An asparagine stood at one end of an exposed strand in the target, the alpha subunit of F-actin-capping protein from Saccharomycetales. A 74-residue minibinder paired a strand with that edge and also lay against the target's N-terminal helices. All structures and binding effects described here were computed, and none was measured.

Target sequence: MTDTTSLQGIIRSMIEDAPPGSAAPLQKDIKTILNNDDSRKVIAEDLKQYHLNKNYKLVKLTDKDFGIISKYNKSGLKYYDPLLKLKFDYDFDQLKVIDIEENGVEENAEINALNEKICDYALQHFPSFYKGMAIQDGENANIVYIIIVDENLNDANFYNGRWQSFYKLDKGNGELTGEITVKVHYYEDGNVALNTGKHIHETNINVDNIVETISNLEDEFEKALLKNFVALNEHQFKNLRRQLPINRSKVQWGKSIRTYKLGQDAAEGRK

Starting binder: ELIVYRKETPLRIGGRSYKMREDVLARPEGDEARALGKRKIRVEAPAEDLEMVLQELFSSRIDDNDTVVITLLN

Folding the sequences together gives this model.
């Protein structure tokens, strides 16, 4: 049977696997390779669906404020920010924010209070360019979504990272589900991305205990990441970011496997 | 002409086998053909095998335009 995976499937796969901060340059390169106007519309639509459904887009709205693009805060053709009380549009072909305007739609007091708690939580726990928000479902008042995105993108570092938390609370039955996703990109001696994540499911959750629950879940996941990389503790993770293999020994990728003296490196190097 | 393909061949290292997928999108015509391509290599591996997998992948002289994506298994 011939694989029905097509040009669109390859493009989508490349966009979905883009390292943190690389989606825009990748889109530009793909457009150049395809070199036709019809493909530009397809690429822009694929990128839009990716950000709406899987990898919520963190965007700069002003010098000080960030917004999120997701399907959960989509209002008509624009995206709503419940903390800033504004809505905006985004051009997925030109990759820029357009048409920022005030939004007179108010969330209810419960969601406003939750958003304040999420903002405080995110401020305490995320060190970089981040945004957190809570959105009530437009059709089911029992459903609340929480999204937190944090990106550490730096021109001068060998490490870019992205954290994404997604939670869905059903207030009717107290069920909290979600997913934490971490992407790491390091490129001192290559172009390598690492992806990992965790699905969550908790019960007996309500708007009063959800932020403490999230805090505990995210603390546990962070600790589990460190534990799962026991050989990759902060020192080994530093080595992955700076150079491979482990020590600062000069190793030419492509030849090191057969001439590598593992015992010597363990005796000399970081260990 | 446009080159588009996907190749799924396991990465084998010493009796271990890792799911690997190669995706290519390129326009090879003219002098610029080599500069107009993207190749993505995705591997699924547990964290404890990460260094070994990376060393094997880079031993094949991965091109500067290649992106290597490792999905870490729990």
């Amino acid at each position: 049977m011939t694989d029905t995976t097509s040009l669109q499937g390859i493009i989508r796969s490349m966009i979905e696997d883009a390292p943190p901060g690389s989606a825009a340059p990748l889109q530009k390169d793909i457009k150049t390779i395809l070199n036709n106007d019809d493909s530009r519309k397809v690429i822009a639509e694929d990128l839009k669906q990716y950000h709406l459904n899987k990898n919520y887009k963190l965007v700069k709205l002003t010098d000080k404020d960030f917004g999120i693009i997701s399907k959960y805060n989509k209002s008509g053709l624009k995206y709503y920010d419940p903390l800033l009380k504004l809505k905006f549009d985004y051009d997925f072909d030109q990759l820029k924010v357009i048409d920022i305007e005030e939004n007179g739609v108010e969330e209810n007091a419960e969601i406003n209070a939750l958003n304040e708690k999420i903002c405080d939580y995110a401020l305490q726990h995320f060190p970089s360019f981040y945004k957190g928000m809570a959105i009530q479902d437009g059709e089911n008042a029992n459903i609340v979504y929480i999204i937190i995105v944090d990106e550490n993108l730096n021109d001068a570092n060998f490490y870019n990272g992205r954290w994404q938390s997604f939670y869905k609370l059903d207030k009717g039955n107290g069920e909290l589900t979600g997913e934490i996703t971490v992407k790491v990109h390091y490129y001192e001696d290559g172009n390598v991305a690492l992806n990992t994540g965790k699905h969550i499911h908790e019960t007996n959750i309500n708007v009063d205990n959800i932020v403490e629950t999230i805090s505990n879940l995210e603390d546990e996941f962070e600790k589990a990441l460190l534990k799962n990389f026991v050989a990759l503790n902060e020192h080994q993770f530093k080595n992955l970011r700076r150079q491979l293999p482990i020590n600062r020994s000069k190793v030419q990728w492509g030849k090191s496997i057969r001439t590598y003296k593992l015992g010597q490196d363990a005796a000399e190097g970081r260990k | 002409e446009l080159i588009v393909y996907r190749k799924e061949t396991p990465l084998r290292i010493g009796g271990r086998s890792y799911k690997m997928r190669e995706d290519v999108l390129a326009r090879p015509e003219g002098d610029e053909a080599r500069a107009l391509g993207k190749r993505k290599i995705r591997v699924e591996a547990p964290a404890e095998d990460l260094e070994m997998v990376l060393q094997e992948l880079f031993s094949s002289r991965i091109d500067d335009n290649d992106t290597v994506v490792i999905t870490l298994l729990n």

The first mutant carried glutamine in place of Asp23, lysine for Glu51, alanine for Val69 and aspartate for Asn74. The binder's Asp23 had packed against the target's Ile10 and hydrogen-bonded to its Ser13, while the other three made only glancing contact. The verdict was probably a far worse binder. No reliable pose emerged, and no single substitution could be blamed.

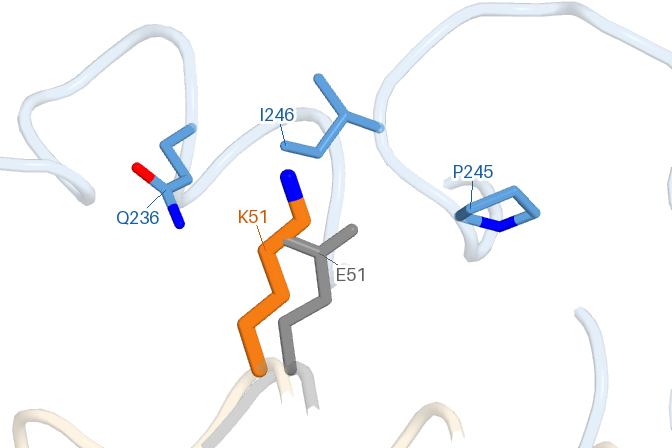
Lysine in place of Glu51, overlaid on the earlier pose near Gln236, Pro245 and Ile246, with the old side chain gray, the new one orange and target residues blue. Each close-up shows one of several predicted models, with close polar atoms joined by dashes; the text follows the consensus of the predictions, so the two can differ.

Next came lysine in place of Leu36, which grazed the target, and arginine for Lys38, which lay on the target's Met14 and Leu26 and formed a salt bridge with its Asp29. In the model, this form performed on a par with the best design so far. Arginine kept those contacts, as suited a long, positive side chain, and Lys36 added a bridge to Asp29 without evident benefit.

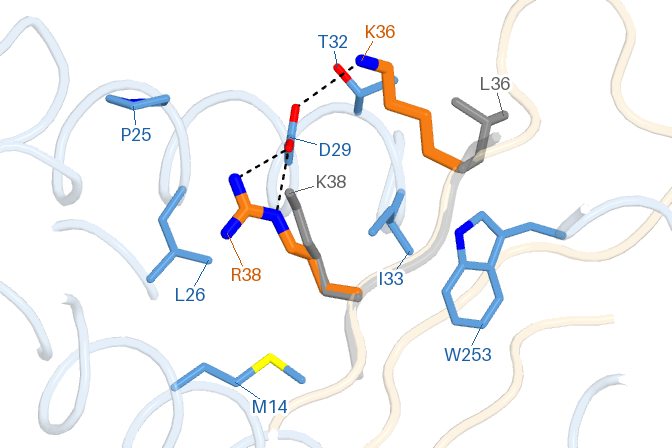
Arginine for Lys38 and lysine for Leu36, with the old binder overlaid, near target Met14, Leu26, Asp29 and Ile33.

Arginine for Lys38 was then combined with isoleucine in place of Leu72, a strand residue resting on the target's Thr196 and Phe229. Predicted affinity fell sharply. The pose shifted, Ile72 lost Phe229 and Arg38 left its site. Since arginine had just been tolerated, suspicion fell on isoleucine's branched shape, though it was not tested alone.

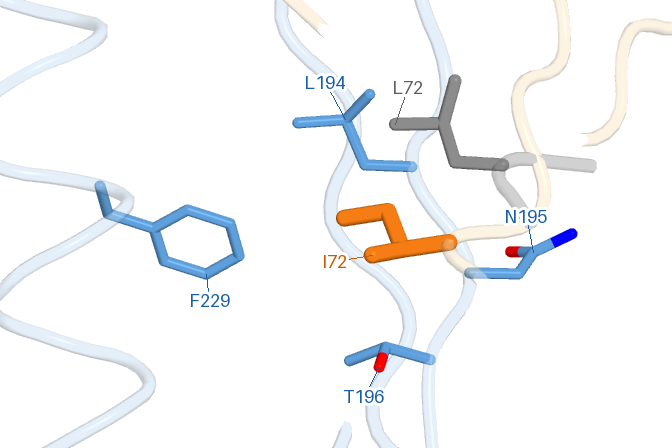
Isoleucine for Leu72, near target Leu194, Asn195, Thr196 and Phe229.

Another mutant had arginine in place of Asp23, glutamate for Ala26, aspartate for Ala47 and isoleucine for Leu50. Besides Asp23's contacts, Leu50 had packed against the target's Leu194 and Leu232, which Ala47 also brushed; Ala26 only skimmed the target. By the model's reckoning, this was a much weaker binder. It had no dependable pose. Disturbing Asp23 or placing charge beside Leu232 might have contributed.

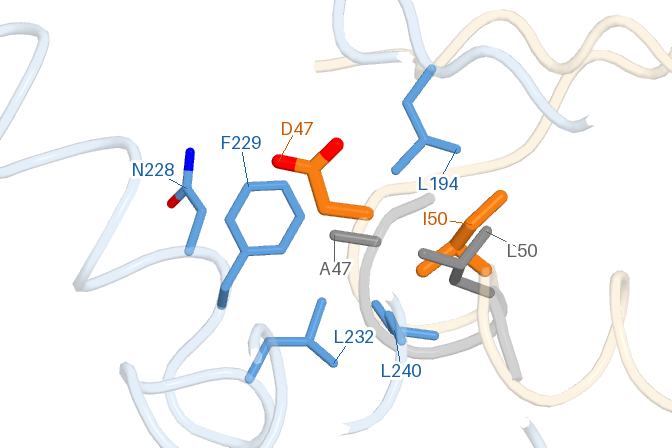
Isoleucine for Leu50 and aspartate for Ala47, overlaid on the earlier pose near target Leu194, Asn228 and Leu232.

Aspartate in place of Leu25 came with glutamate for Lys40, arginine for Glu51 and isoleucine for the strand-pairing Val68. Leu25 had nestled among the target's Met14, Ile30, Ile33 and Leu34, and Lys40 had bonded to its Ser13 and Asp17. Applied together, these substitutions strongly disfavored predicted binding. No credible pose remained, plausibly because one acid faced a hydrophobic patch and another faced Asp17.

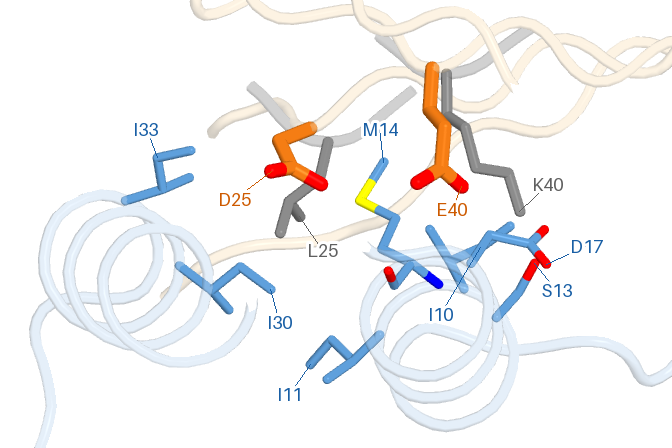
Aspartate for Leu25 and glutamate for Lys40, overlaid on the earlier pose near target Ser13, Met14, Asp17 and Ile30.

Alanine in place of Val4, which touched the target's Leu7 and Ile10, accompanied glutamate for Arg12, valine for Ile13 and aspartate for Glu32, all without steady target contact. Affinity was estimated to be close to that of the best design so far. The pose moved, but alanine still reached both partners, suggesting that a small side chain sufficed.

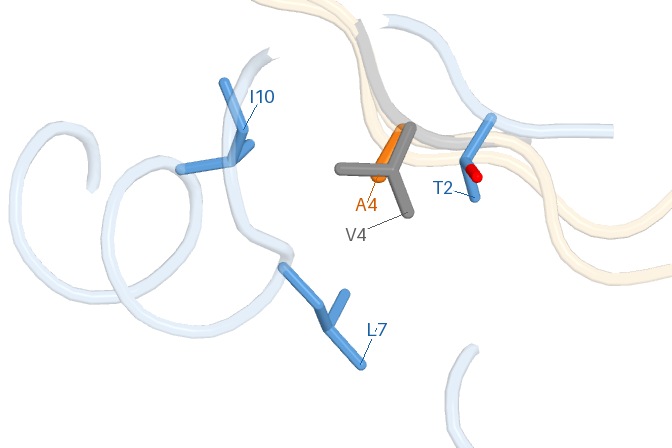
Alanine for Val4, with the old binder overlaid, near target Leu7 and Ile10.

Valine in place of Leu50, on the target's Leu194 and Leu232, was paired with leucine for Thr67, which had hydrogen-bonded to the target's Asn191. This was probably a better binder, and it became the best design so far. Val50 kept only Leu232, while Leu67 packed against the target's Pro19, Asn191 and Trp253. Wider nonpolar contact may have outweighed the lost hydrogen bond, although neither substitution was isolated.

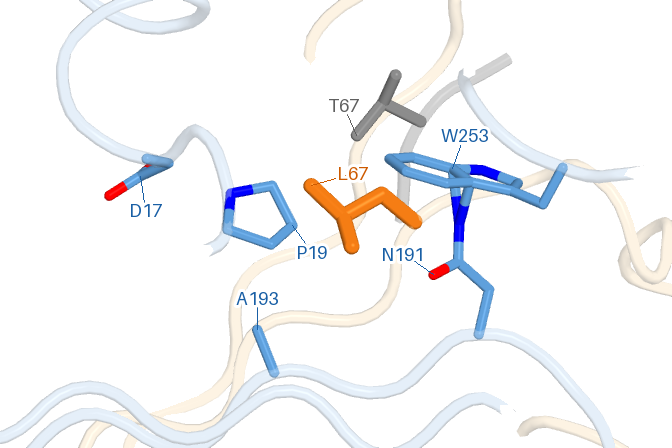
Leucine for Thr67, near target Pro19, Asn191 and Trp253.

On that design, isoleucine went in place of Ala33, Leu36 and Phe58, and serine in place of Val68. Ala33 had made a backbone bond to the target's Leu262, Leu36 had touched its Ile257 and Arg258, Phe58 had covered its Gly190, Val192, Leu240 and Leu244, and Val68 had paired with its strand. Against the target, this form was predicted to perform far worse. In a shifted pose, Ile33 lost contact, Ile36 moved to the target's Ile33, and Ile58 kept only Leu240. Ser68 retained the backbone bonds, so lost packing was a possible cause.

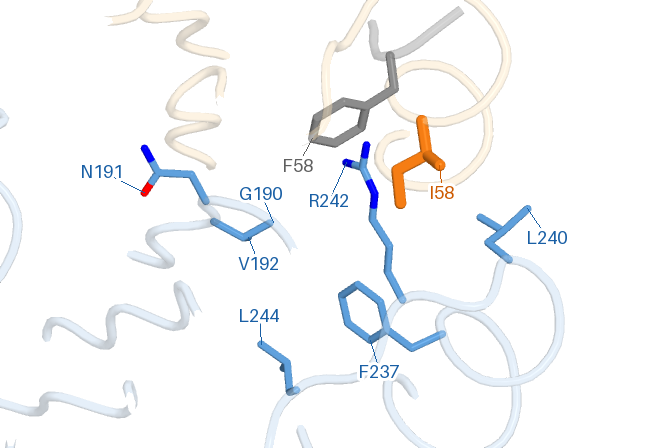
Isoleucine for Phe58, near target Gly190, Val192, Leu240 and Leu244.

The next mutant combined alanine in place of Val4, lysine for Leu36 and tyrosine for Phe58, all with the contacts already described, and asparagine for Thr71, which grazed the target's Asn195. Predicted affinity went up, and all four were carried forward. The pose shifted, Tyr58 hydrogen-bonded to the backbone of the target's Asn191, and Asn71 bonded to Asn195. Ala4 kept its partners and Lys36 made little contact. Added polar bonds along the strand may have helped, but the credit could not be divided.

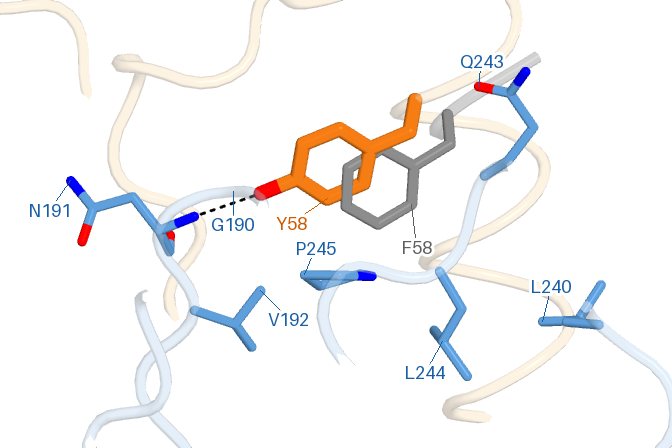
Tyrosine for Phe58, near target Gly190, Asn191 and Val192.

Histidine in place of Lys38, the partner of the target's Asp29, came with isoleucine for Ala47, which touched its Asn228, and lysine for Asp64 and threonine for Asp66, both skimming its Asn191. The model rated this as good a binder as the best design so far. His38 kept the packing and hydrogen-bonded to Asp29, apparently an adequate exchange. Ile47 reached the target's Phe229 and Lys64 bridged to its Asp189, with no net gain.

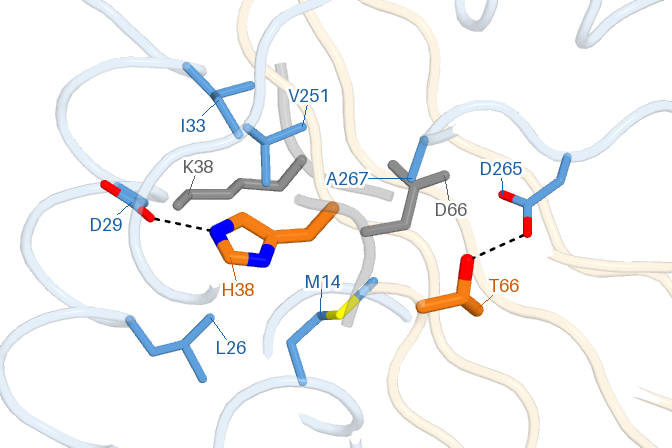
Histidine for Lys38 and threonine for Asp66, with target Met14, Leu26, Asp29 and Asp265.

Glutamine in place of Lys38 and phenylalanine for Lys40 changed the residues bridging to the target's Asp29 and Asp17. With them came methionine for Gln55, on the target's Leu240, and phenylalanine for Leu67, on its Pro19 and Asn191. The set was computed to be binding-neutral. In a shifted pose, Gln38 hydrogen-bonded to Asp29, Phe40 lay on Met14, Asp17 and Leu26, and the other two kept their partners. Packing seemed able to stand in for charge pairing.

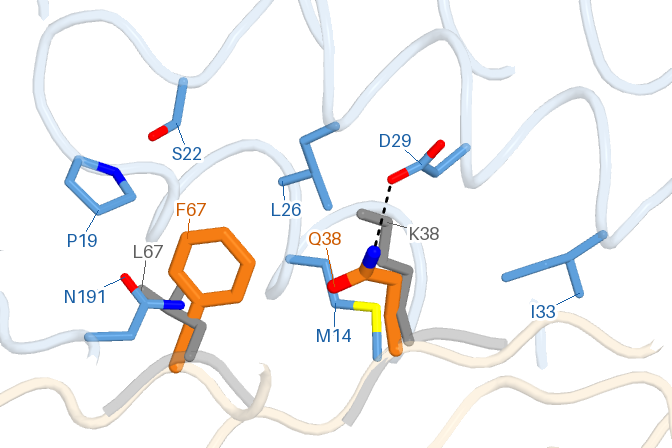
Glutamine for Lys38 and phenylalanine for Leu67, near target Met14, Pro19, Asp29 and Asn191.

Tyrosine in place of Glu48, which made a backbone hydrogen bond with the target's Gln236, accompanied glycine for Val69, a strand residue with little target contact. Affinity was estimated to be far lower than that of the best design so far. No reliable pose was found. The contacts did not explain this, though flexible glycine may have loosened the pairing strand.

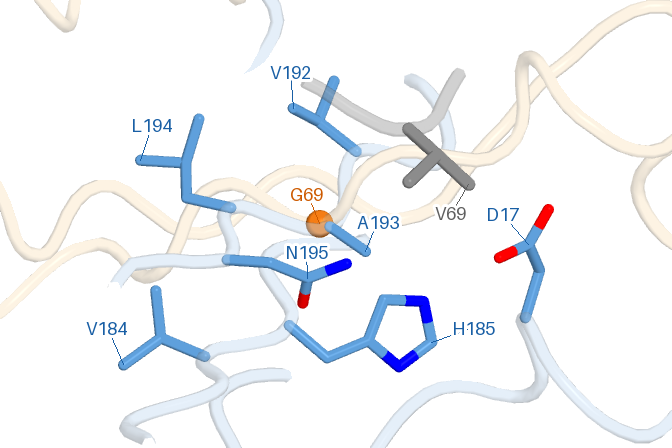
Glycine for Val69, overlaid on the earlier pose near target Asp17, Ala193 and Asn195.

Serine in place of Arg6, which grazed the target's first helix, came with aspartate for Ala47, leucine for Tyr58 and aspartate for Leu67. Ala47 had touched the target's Asn228, and the other two had flanked its Asn191. The result was probably a far worse binder. It lacked a convincing pose. Charge beside Pro19 was one suspect, and Asp47 had also appeared in an earlier mutant with a large predicted loss.

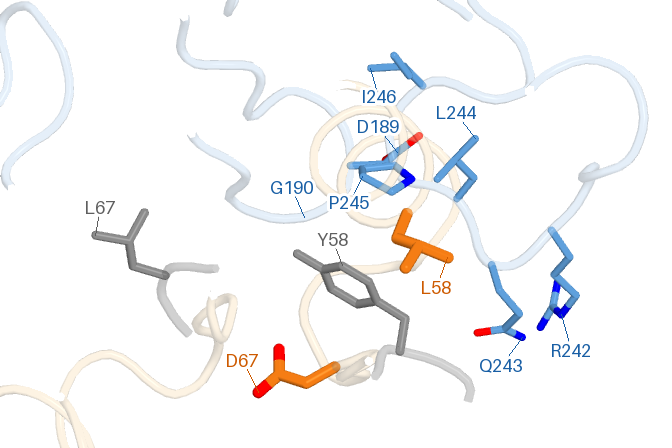
Leucine for Tyr58 and aspartate for Leu67, overlaid on the earlier pose near target Asp189, Gly190 and Leu244.

Serine in place of Ala4, on the target's Leu7 and Ile10, was paired with alanine for Leu67, on its Pro19 and Asn191. This form was modelled to perform worse than the best design so far. The pose moved, both new residues made only faint contact, and Pro19 was no longer reached from position 67. Lost nonpolar packing at either site could have been responsible.

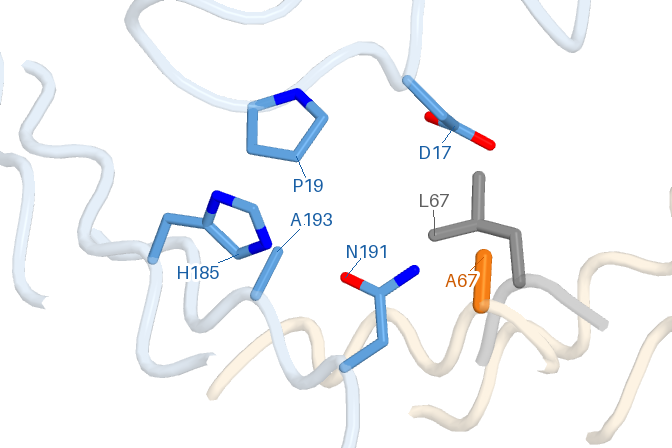
Alanine for Leu67, near target Pro19, Asn191 and Ala193.

Lysine in place of Arg42, which bridged to the target's Asp17, came with serine for Tyr58, which touched its Gly190, Asn191 and Val192. Predicted affinity stayed about the same. The pose shifted, Lys42 kept the bridge, and Ser58 made no steady contact. The ring thus appeared dispensable here, weakening the case that position 58 drove the earlier outcomes.

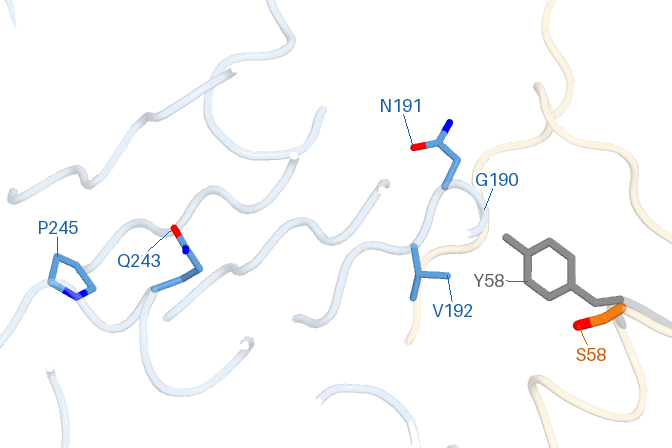
Serine for Tyr58, near target Gly190, Asn191 and Val192.

The best design overall had a confidently modelled interface and was predicted to bind better than the start. It carried Ala4, Lys36, Val50, Tyr58, Leu67 and Asn71.

Final binder: ELIAYRKETPLRIGGRSYKMREDVLARPEGDEARAKGKRKIRVEAPAEDVEMVLQELYSSRIDDNDLVVINLLN

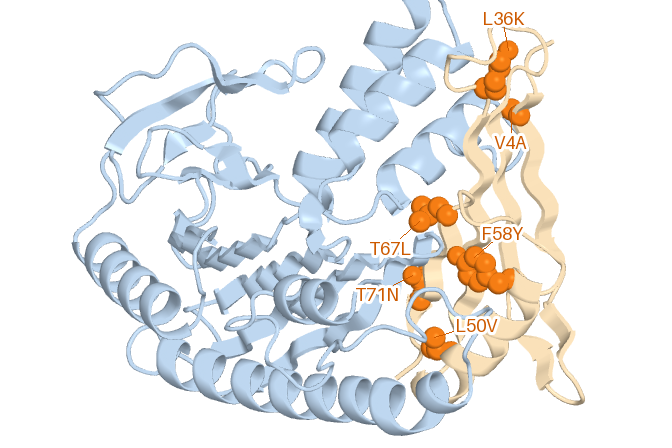
The final complex, with the target pale blue, the binder pale orange and side chains that differ from the start as orange spheres.

The predictions favored a binder whose residues 68, 70 and 72 paired through the backbone with the target's Asn191, Ala193 and Asn195, with valine retained at 69 and leucine at 72. They favored a large hydrophobic residue at 67 against Pro19, and nonpolar side chains at 4, 25 and 50 against Leu7 and Ile10, the Met14 patch, and Leu232, respectively. Position 38 accepted several hydrogen-bond donors toward Asp29, position 40 took lysine or phenylalanine, and position 58 tolerated even serine. Although never tested singly, the changes to avoid were acids at 25, 40, 47 or 67, replacement of Asp23, glycine or alanine at 69, and isoleucine at 72.